# Shaping a Minibinder for a Fusobacterium HicB-like Antitoxin

A methionine lies between two acidic residues on a target helix, offering a nonpolar surface edged with negative charge. The target is a HicB-like antitoxin domain protein from Fusobacterium, and the binder is an 86-residue helical miniprotein. All structures and binding outcomes here are computed, not measured.

Target sequence: MNLTYPAIISHEDDVFYIGFPDIEENIEDCFYVTYGDSFNDAIEMGKEYLILKLEDYENNKKNFPKASSISDLKKKLKNNQEIVYITLNYEYEKSLIKLAYVKKTLTIPSYLDILAKNKNINFSQVLQNALKKELGIEK

Starting binder: SSKEKAEKLLRILKLPRFNSEANPGDVKVNFWFLIKVVGRSEALSEEQKDELLDEIAEAQDSGENPIEQFEKALERVEEVAEELAQ

Backbone model:
Amino acid sequence: MNLTYPAIISHEDDVFYIGFPDIEENIEDCFYVTYGDSFNDAIEMGKEYLILKLEDYENNKKNFPKASSISDLKKKLKNNQEIVYITLNYEYEKSLIKLAYVKKTLTIPSYLDILAKNKNINFSQVLQNALKKELGIEK
Amino acid sequence: SSKEKAEKLLRILKLPRFNSEANPGDVKVNFWFLIKVVGRSEALSEEQKDELLDEIAEAQDSGENPIEQFEKALERVEEVAEELAQ
Repeated sequence: MNLTYPAIISHEDDVFYIGFPDIEENIEDCFYVTYGDSFNDAIEMGKEYLILKLEDYENNKKNFPKASSISDLKKKLKNNQEIVYITLNYEYEKSLIKLAYVKKTLTIPSYLDILAKNKNINFSQVLQNALKKELGIEK
Repeated sequence: SSKEKAEKLLRILKLPRFNSEANPGDVKVNFWFLIKVVGRSEALSEEQKDELLDEIAEAQDSGENPIEQFEKALERVEEVAEELAQ
């Protein structure tokens, strides 16, 4: 299912900030929730943010917010701002979202290190699979 | 310049999202954003990114006082950015 929400992109000091007027925020300025180094980069960051926030709605059993009309938003635009519609396939793109990989420094017994290296085991992949199992995420 | 890139990083770290103390539920998004800011920074070396991402991950995993842990991670990133901008 495709979802479409308006976003406001603000260009300031060679940064493109993006915000979503229809997504609930507890911060003072909901139009500056993330950024990009270009207009298109801000759109891609905005998609990722939107998926994270919609996941919160889904996890809390809340209906997704209704999208505002462009005509209403145009009345509030500043000179450095643009409206863009962001369309995403929520289920598909949520399944593809890969939060940035984080580096974990761990200590394991030396015998396991030697045996795993002798078998060319991918430590990262083994750890990810084990964590997914412990978390109940086996797909 | 590297100074300009560090000053840009500092401006991004001052966004209202990072200064929100009111809602522990926003901590997930705040950590996500901090991770993205560090990983995308042109001011940080790859070694600095690796170190900061490890520290951010440890803060996420601590399990206690998530707002305090986020603030410590943010302060650490700000310290590095300030050193680069001097």

The binder's first helix lies against the target's strands, while its second reaches the helix carrying target Met45. Each trial mutates the baseline, the best design so far. Target residues are labelled as such, and all others belong to the binder.

## The charged borders

Trial 1 tests Arg40Tyr + Asp54Ala. Arg40, in helix 2, pairs with target Asp41 and rests on target Met45, while Asp54, in helix 3, grazes target Lys103. Predicted affinity falls. Tyr40 still covers the methionine and Ala54 makes no lasting contact, so the lost salt bridge is the likely cost.

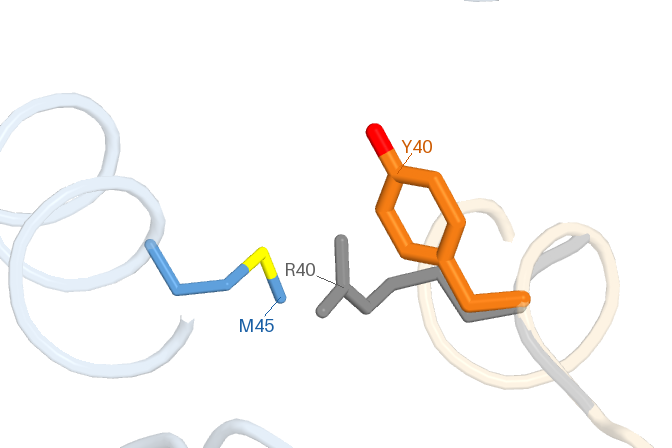
Arg40Tyr near target Met45, with the old binder overlaid on the new pose (old side chain gray, new orange, target blue). Throughout, dashed lines are the polar contacts of just the one model drawn; some don't hold up in repeat predictions, and the text doesn't count them.

Trial 2 makes Asp26Val + Val29Gln. The loop residue Asp26 pairs with target Lys53 but lies near target Glu25, and Val29, in helix 2, touches target Tyr49. The variant is a far poorer predicted binder. It cannot be placed reliably, perhaps because a charge pair is removed while a nonpolar contact turns polar.

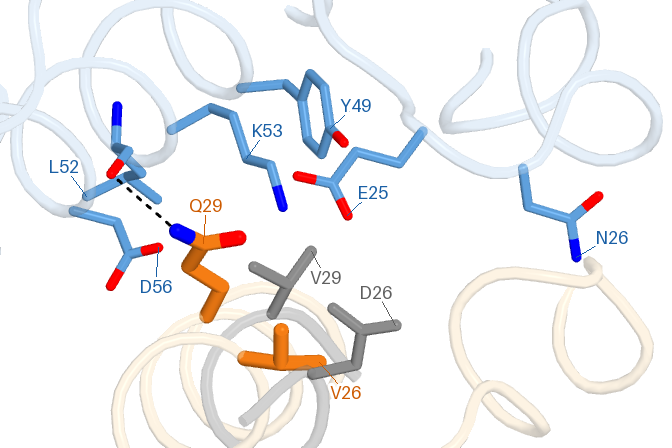
Asp26Val + Val29Gln, with target Glu25, Tyr49 and Lys53.

Trial 3, Lys8Thr + Lys36Met, changes helices 1 and 2. Lys8 meets target Val15 and Asp37, and Lys36 meets target Met45 and Glu48. The pair is expected to hurt. Thr8 only brushes the valine, Met36 keeps the methionine contact, and the binder shifts. Losing both lysines' salt bridges probably contributes.

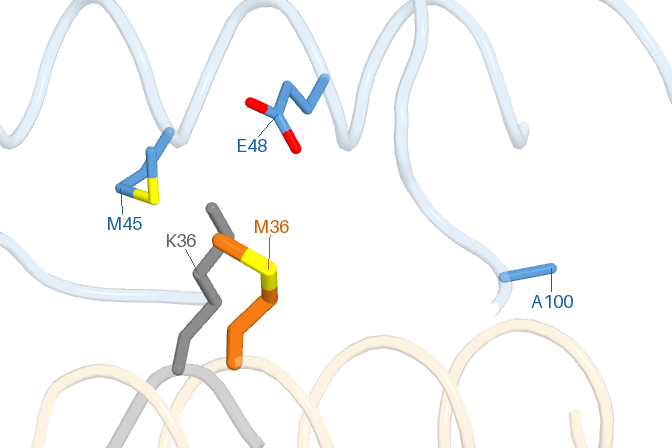
Lys36Met beside target Met45 and Glu48.

Trial 4 combines Lys8Asn + Arg11Lys, replacing the partner of target Asp37 and a helix 1 arginine that skims target Asp13. It underperforms in silico. In a shifted pose, Lys11 pairs with target Asp13 while Asn8 disengages, and the new bridge apparently fails to compensate.

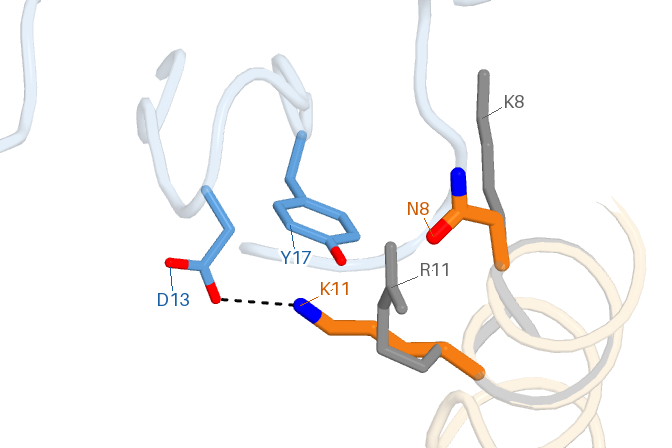
Lys8Asn + Arg11Lys near target Asp13 and Tyr17, with the old binder overlaid on the new pose.

Trial 5 introduces Arg17Glu + Lys36Leu. Arg17, in helix 1, pairs with target Glu25 and hydrogen-bonds to the backbone of target Val33, while Lys36 pairs with target Glu48. Predicted affinity falls sharply, and no dependable pose emerges. Both acids lose their positive partners, and Glu17 may add repulsion.

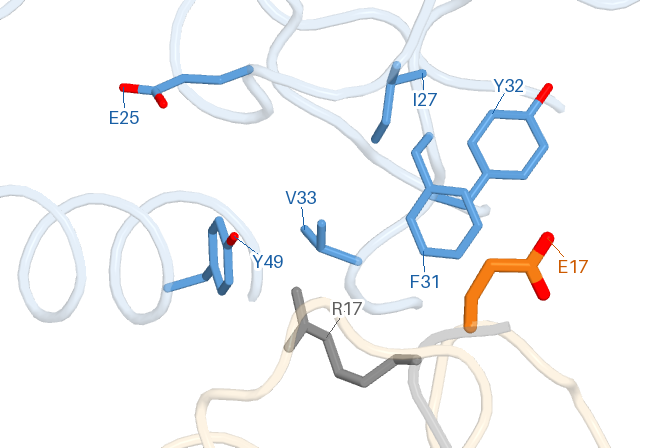
Arg17Glu, with target Glu25, Val33 and Tyr49.

## The centre, between strand and helix

Trial 6 makes Phe33His + Lys36Ile in helix 2. Phe33 lies against target Thr34 and Tyr35, and Lys36 spans target Met45 and Glu48. The combination is predicted to be strongly deleterious. The binder shifts, His33 hydrogen-bonds to the threonine but leaves the tyrosine, and Ile36 retains only the methionine. A hydrogen bond seems poor payment for lost packing and charge pairing.

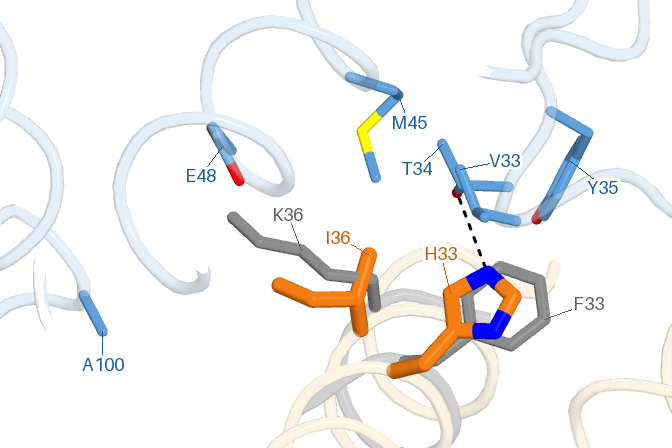
Phe33His + Lys36Ile, with target Thr34, Tyr35, Met45 and Glu48.

Trial 7 tests Arg17Tyr + Trp32Phe. Arg17 holds target Glu25 and Val33, while Trp32, in helix 2, nestles among target Met45, Glu48, Tyr49, Leu52 and Leu99. The result is a poorer predicted binder. In the altered pose, Tyr17 trades polar bonds for packing, and Phe32 no longer reaches target Met45 or Tyr49. The smaller ring probably fills this space less well.

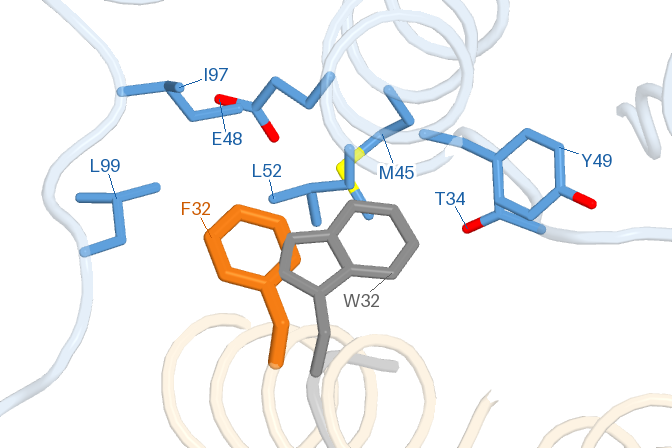
Trp32Phe among target Met45, Glu48, Tyr49 and Leu52.

Trial 8 introduces Gly25Ser + Phe33Leu. Gly25, in the loop, has no stable partner, and Phe33 contacts target Thr34 and Tyr35. Predicted affinity rises, and this design becomes the baseline. Ser25 grazes target Asp56, Leu33 keeps the threonine contact, and Arg11 gains a hydrogen bond to the backbone of target Asp13. Leucine may let the helices settle while staying nonpolar, although neither mutation is tested alone.

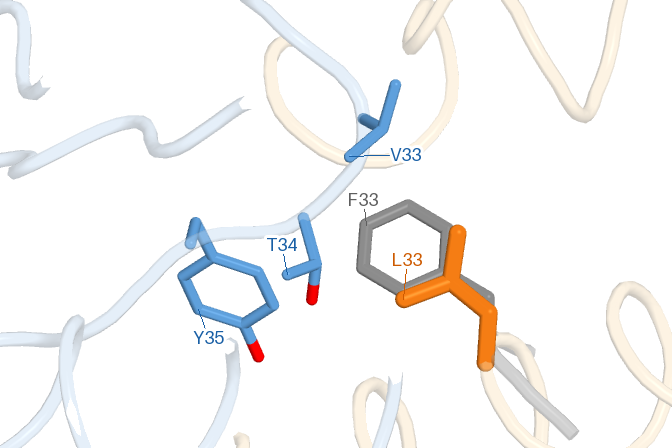
Phe33Leu beside target Val33, Thr34 and Tyr35.

Trial 9 makes Arg17Leu + Leu33Glu. Arg17 now bonds with target Glu24 and Tyr49, and Leu33 rests on target Thr34. The pair is expected to hurt considerably. Leu17 lies against target Val33 and Tyr49, and Glu33 hydrogen-bonds to the threonine, but Trp32 slips off target Met45 and Glu48. A carboxylate may be costly to bury here.

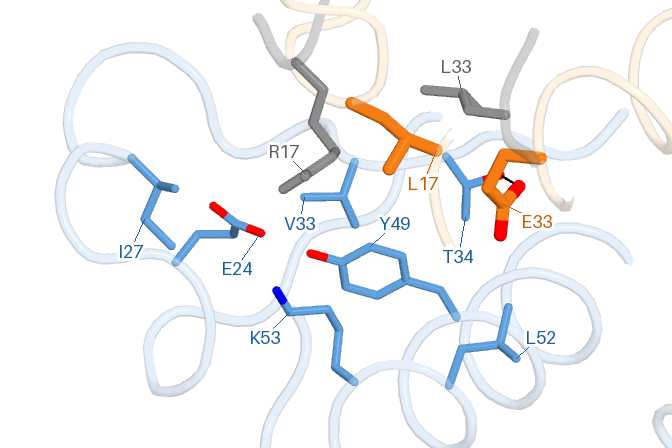
Arg17Leu + Leu33Glu, with target Glu24, Val33, Thr34 and Tyr49.

Trial 10 combines Pro16Ile + Trp32Ile. Pro16, in helix 1, touches target Tyr32, while the binder's Trp32 lies along the target helix and hydrogen-bonds to target Glu48. This variant underperforms in silico. The pose moves, Ile16 loses contact, and Ile32 reaches only target Leu52, again suggesting that the indole's breadth matters.

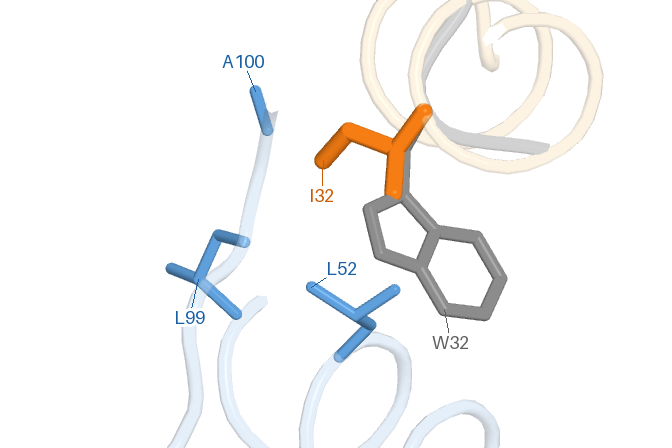
Trp32Ile near target Leu52, Leu99 and Ala100, with the old binder overlaid on the new pose.

Trial 11 tests Phe18Glu + Ser25Phe. Phe18, in helix 1, has no persistent target contact, and Ser25 only brushes target Asp56. The variant is a far better predicted binder and becomes the baseline. Neither new side chain steadily touches the target, so direct contacts do not explain the gain. The effect may be indirect, since a shift brings Leu15 onto target Tyr35, Trp32 onto target Thr34, and Asn19 to the backbone of target Val33.

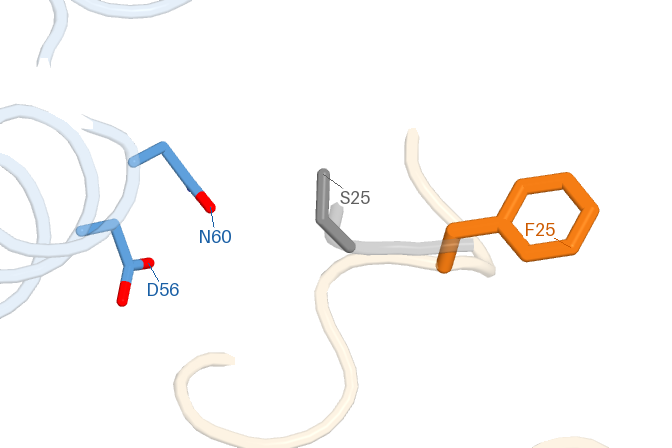
Ser25Phe, with target Asp56 and Asn60.

Trial 12 introduces Ile12Phe + Trp32Asn. Ile12, in helix 1, sits against target Val15 and Tyr35, and Trp32 spans the target's strand and helix. Predicted affinity falls steeply, leaving no trustworthy pose. Small, polar asparagine probably cannot replace the indole, and Phe12 may crowd the strands.

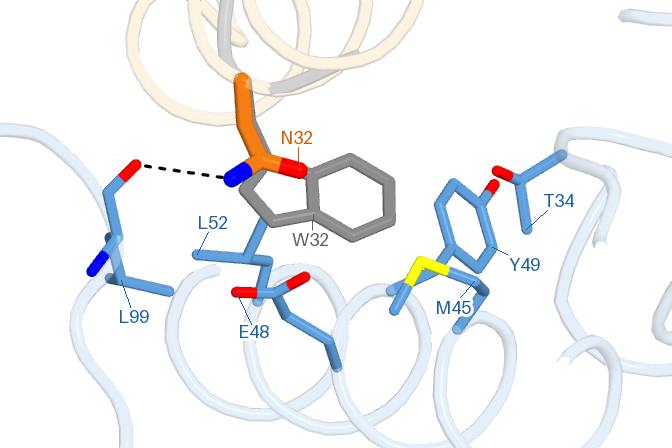
Trp32Asn, with target Thr34, Met45, Glu48, Tyr49 and Leu52.

Trial 13 makes Asp26Gly + Leu33Arg. Asp26 pairs with target Lys53, and Leu33 now covers target Thr34 and Tyr35. The change is predicted to be highly deleterious. Gly26 loses contact, while Arg33 bonds to the backbone of target Val33 in a displaced pose. As with histidine and glutamate, polarity at position 33 appears to sacrifice useful packing.

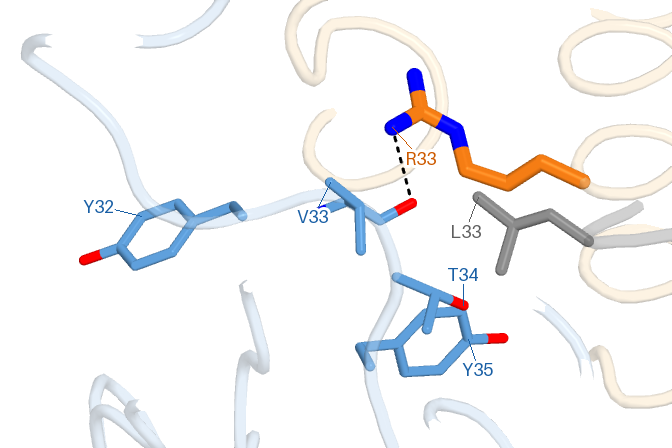
Leu33Arg beside target Val33, Thr34 and Tyr35.

## The flanks of the interface

Trial 14 combines Lys28Leu + Arg40Ile in helix 2. Lys28 meets target Leu52 and Glu55, and Arg40 meets target Asp41 and Met45. The design underperforms badly in silico, and its placement is uncertain. Removing salt bridges at both ends of the helix plausibly unmoors it.

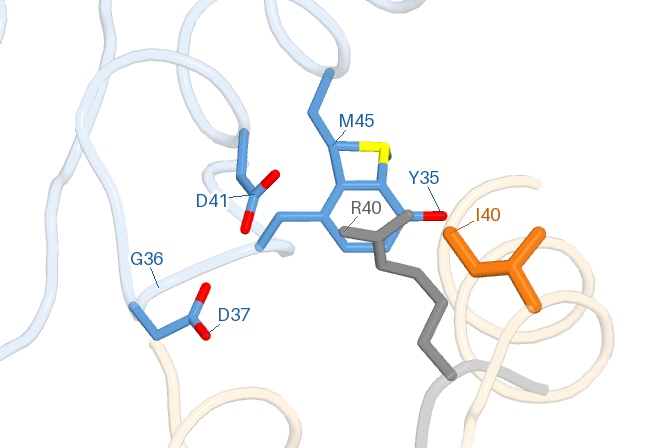
Arg40Ile, with target Asp37, Asp41 and Met45.

Trial 15 tests Ile35Phe + Gln60Met, in helices 2 and 3. Both original residues skim target Ala100, and Ile35 also grazes target Tyr101. The pair is predicted to be neutral, and the baseline stays. Neither replacement engages the target, suggesting that these positions are peripheral.

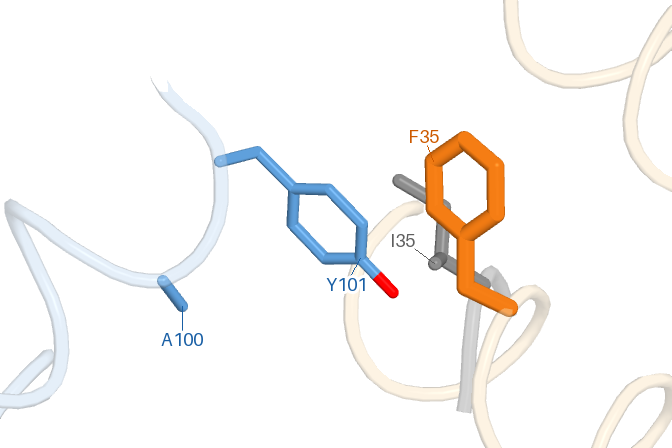
Ile35Phe, with target Ala100 and Tyr101.

Trial 16 introduces Arg40Leu + Leu53Gln. Arg40 bridges to target Asp41, and Leu53, in helix 3, leans on target Tyr101. Predicted affinity falls a long way. The binder shifts, Leu40 scarcely reaches target Met45, and Gln53 disengages. Lost charge pairing and lost packing could both contribute.

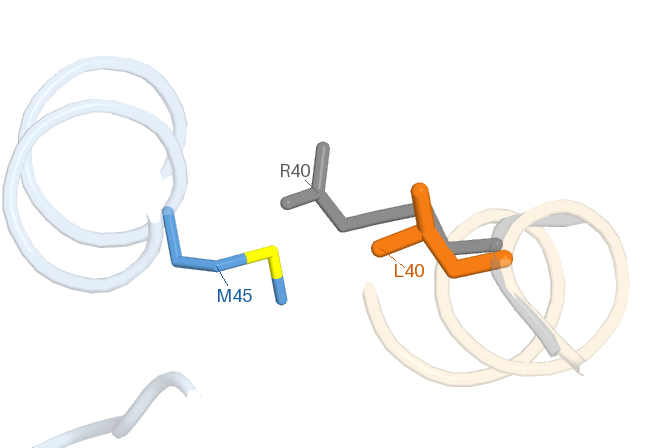
Arg40Leu near target Met45, with the old binder overlaid on the new pose.

Trial 17 makes Leu15Arg + Asn19Leu in helix 1. Leu15 sits among target Tyr17, Tyr32, Thr34 and Tyr35, while Asn19 touches target Phe31 and bonds to the backbone of target Val33. This is a much poorer predicted binder. Arg15 retains only target Tyr17, and Leu19 touches the valine without a hydrogen bond. Each position probably receives the opposite of the polarity it needs.

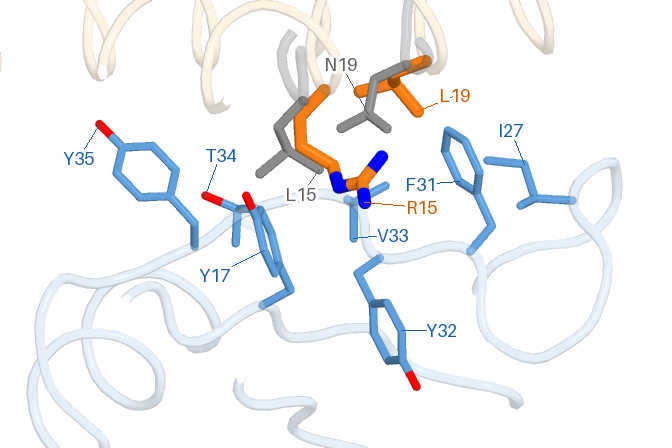
Leu15Arg + Asn19Leu, with target Tyr17, Phe31, Val33 and Tyr35.

## The whole interface

The best design carries Phe18Glu + Gly25Phe + Phe33Leu, from trials 8 and 11, and is a far better predicted binder than the start, with a confidently modelled interface.

Final binder: SSKEKAEKLLRILKLPRENSEANPFDVKVNFWLLIKVVGRSEALSEEQKDELLDEIAEAQDSGENPIEQFEKALERVEEVAEELAQ

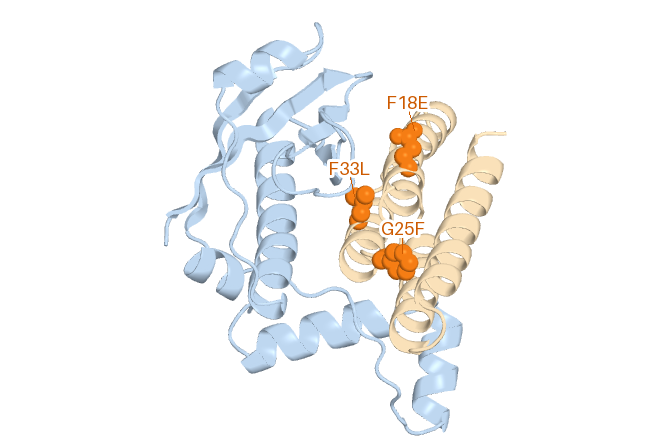
The final complex, with the target pale blue, the binder pale orange and side chains that differ from the start as orange spheres.

Because mutations come in pairs, preferences at single positions remain inferences. The predictions favor a nonpolar centre: a broad Trp32 against the target helix, Val29 beside it, and aliphatic Ile12, Leu15 and Leu33 around target Tyr35. Asn19 supplies a hydrogen bond to the target backbone, and Leu53 covers target Tyr101. Glu18 and Phe25 are favored together, despite lacking steady contacts.

Around this centre, the predictions favor complementary charges, with Lys8, Lys28, Lys36 and Arg40 facing target Asp37, Glu55, Glu48 and Asp41, respectively, and Asp26 facing target Lys53. They disfavor neutralizing these residues, replacing Arg17, shrinking Trp32, or placing polar or charged side chains at positions 15 and 33.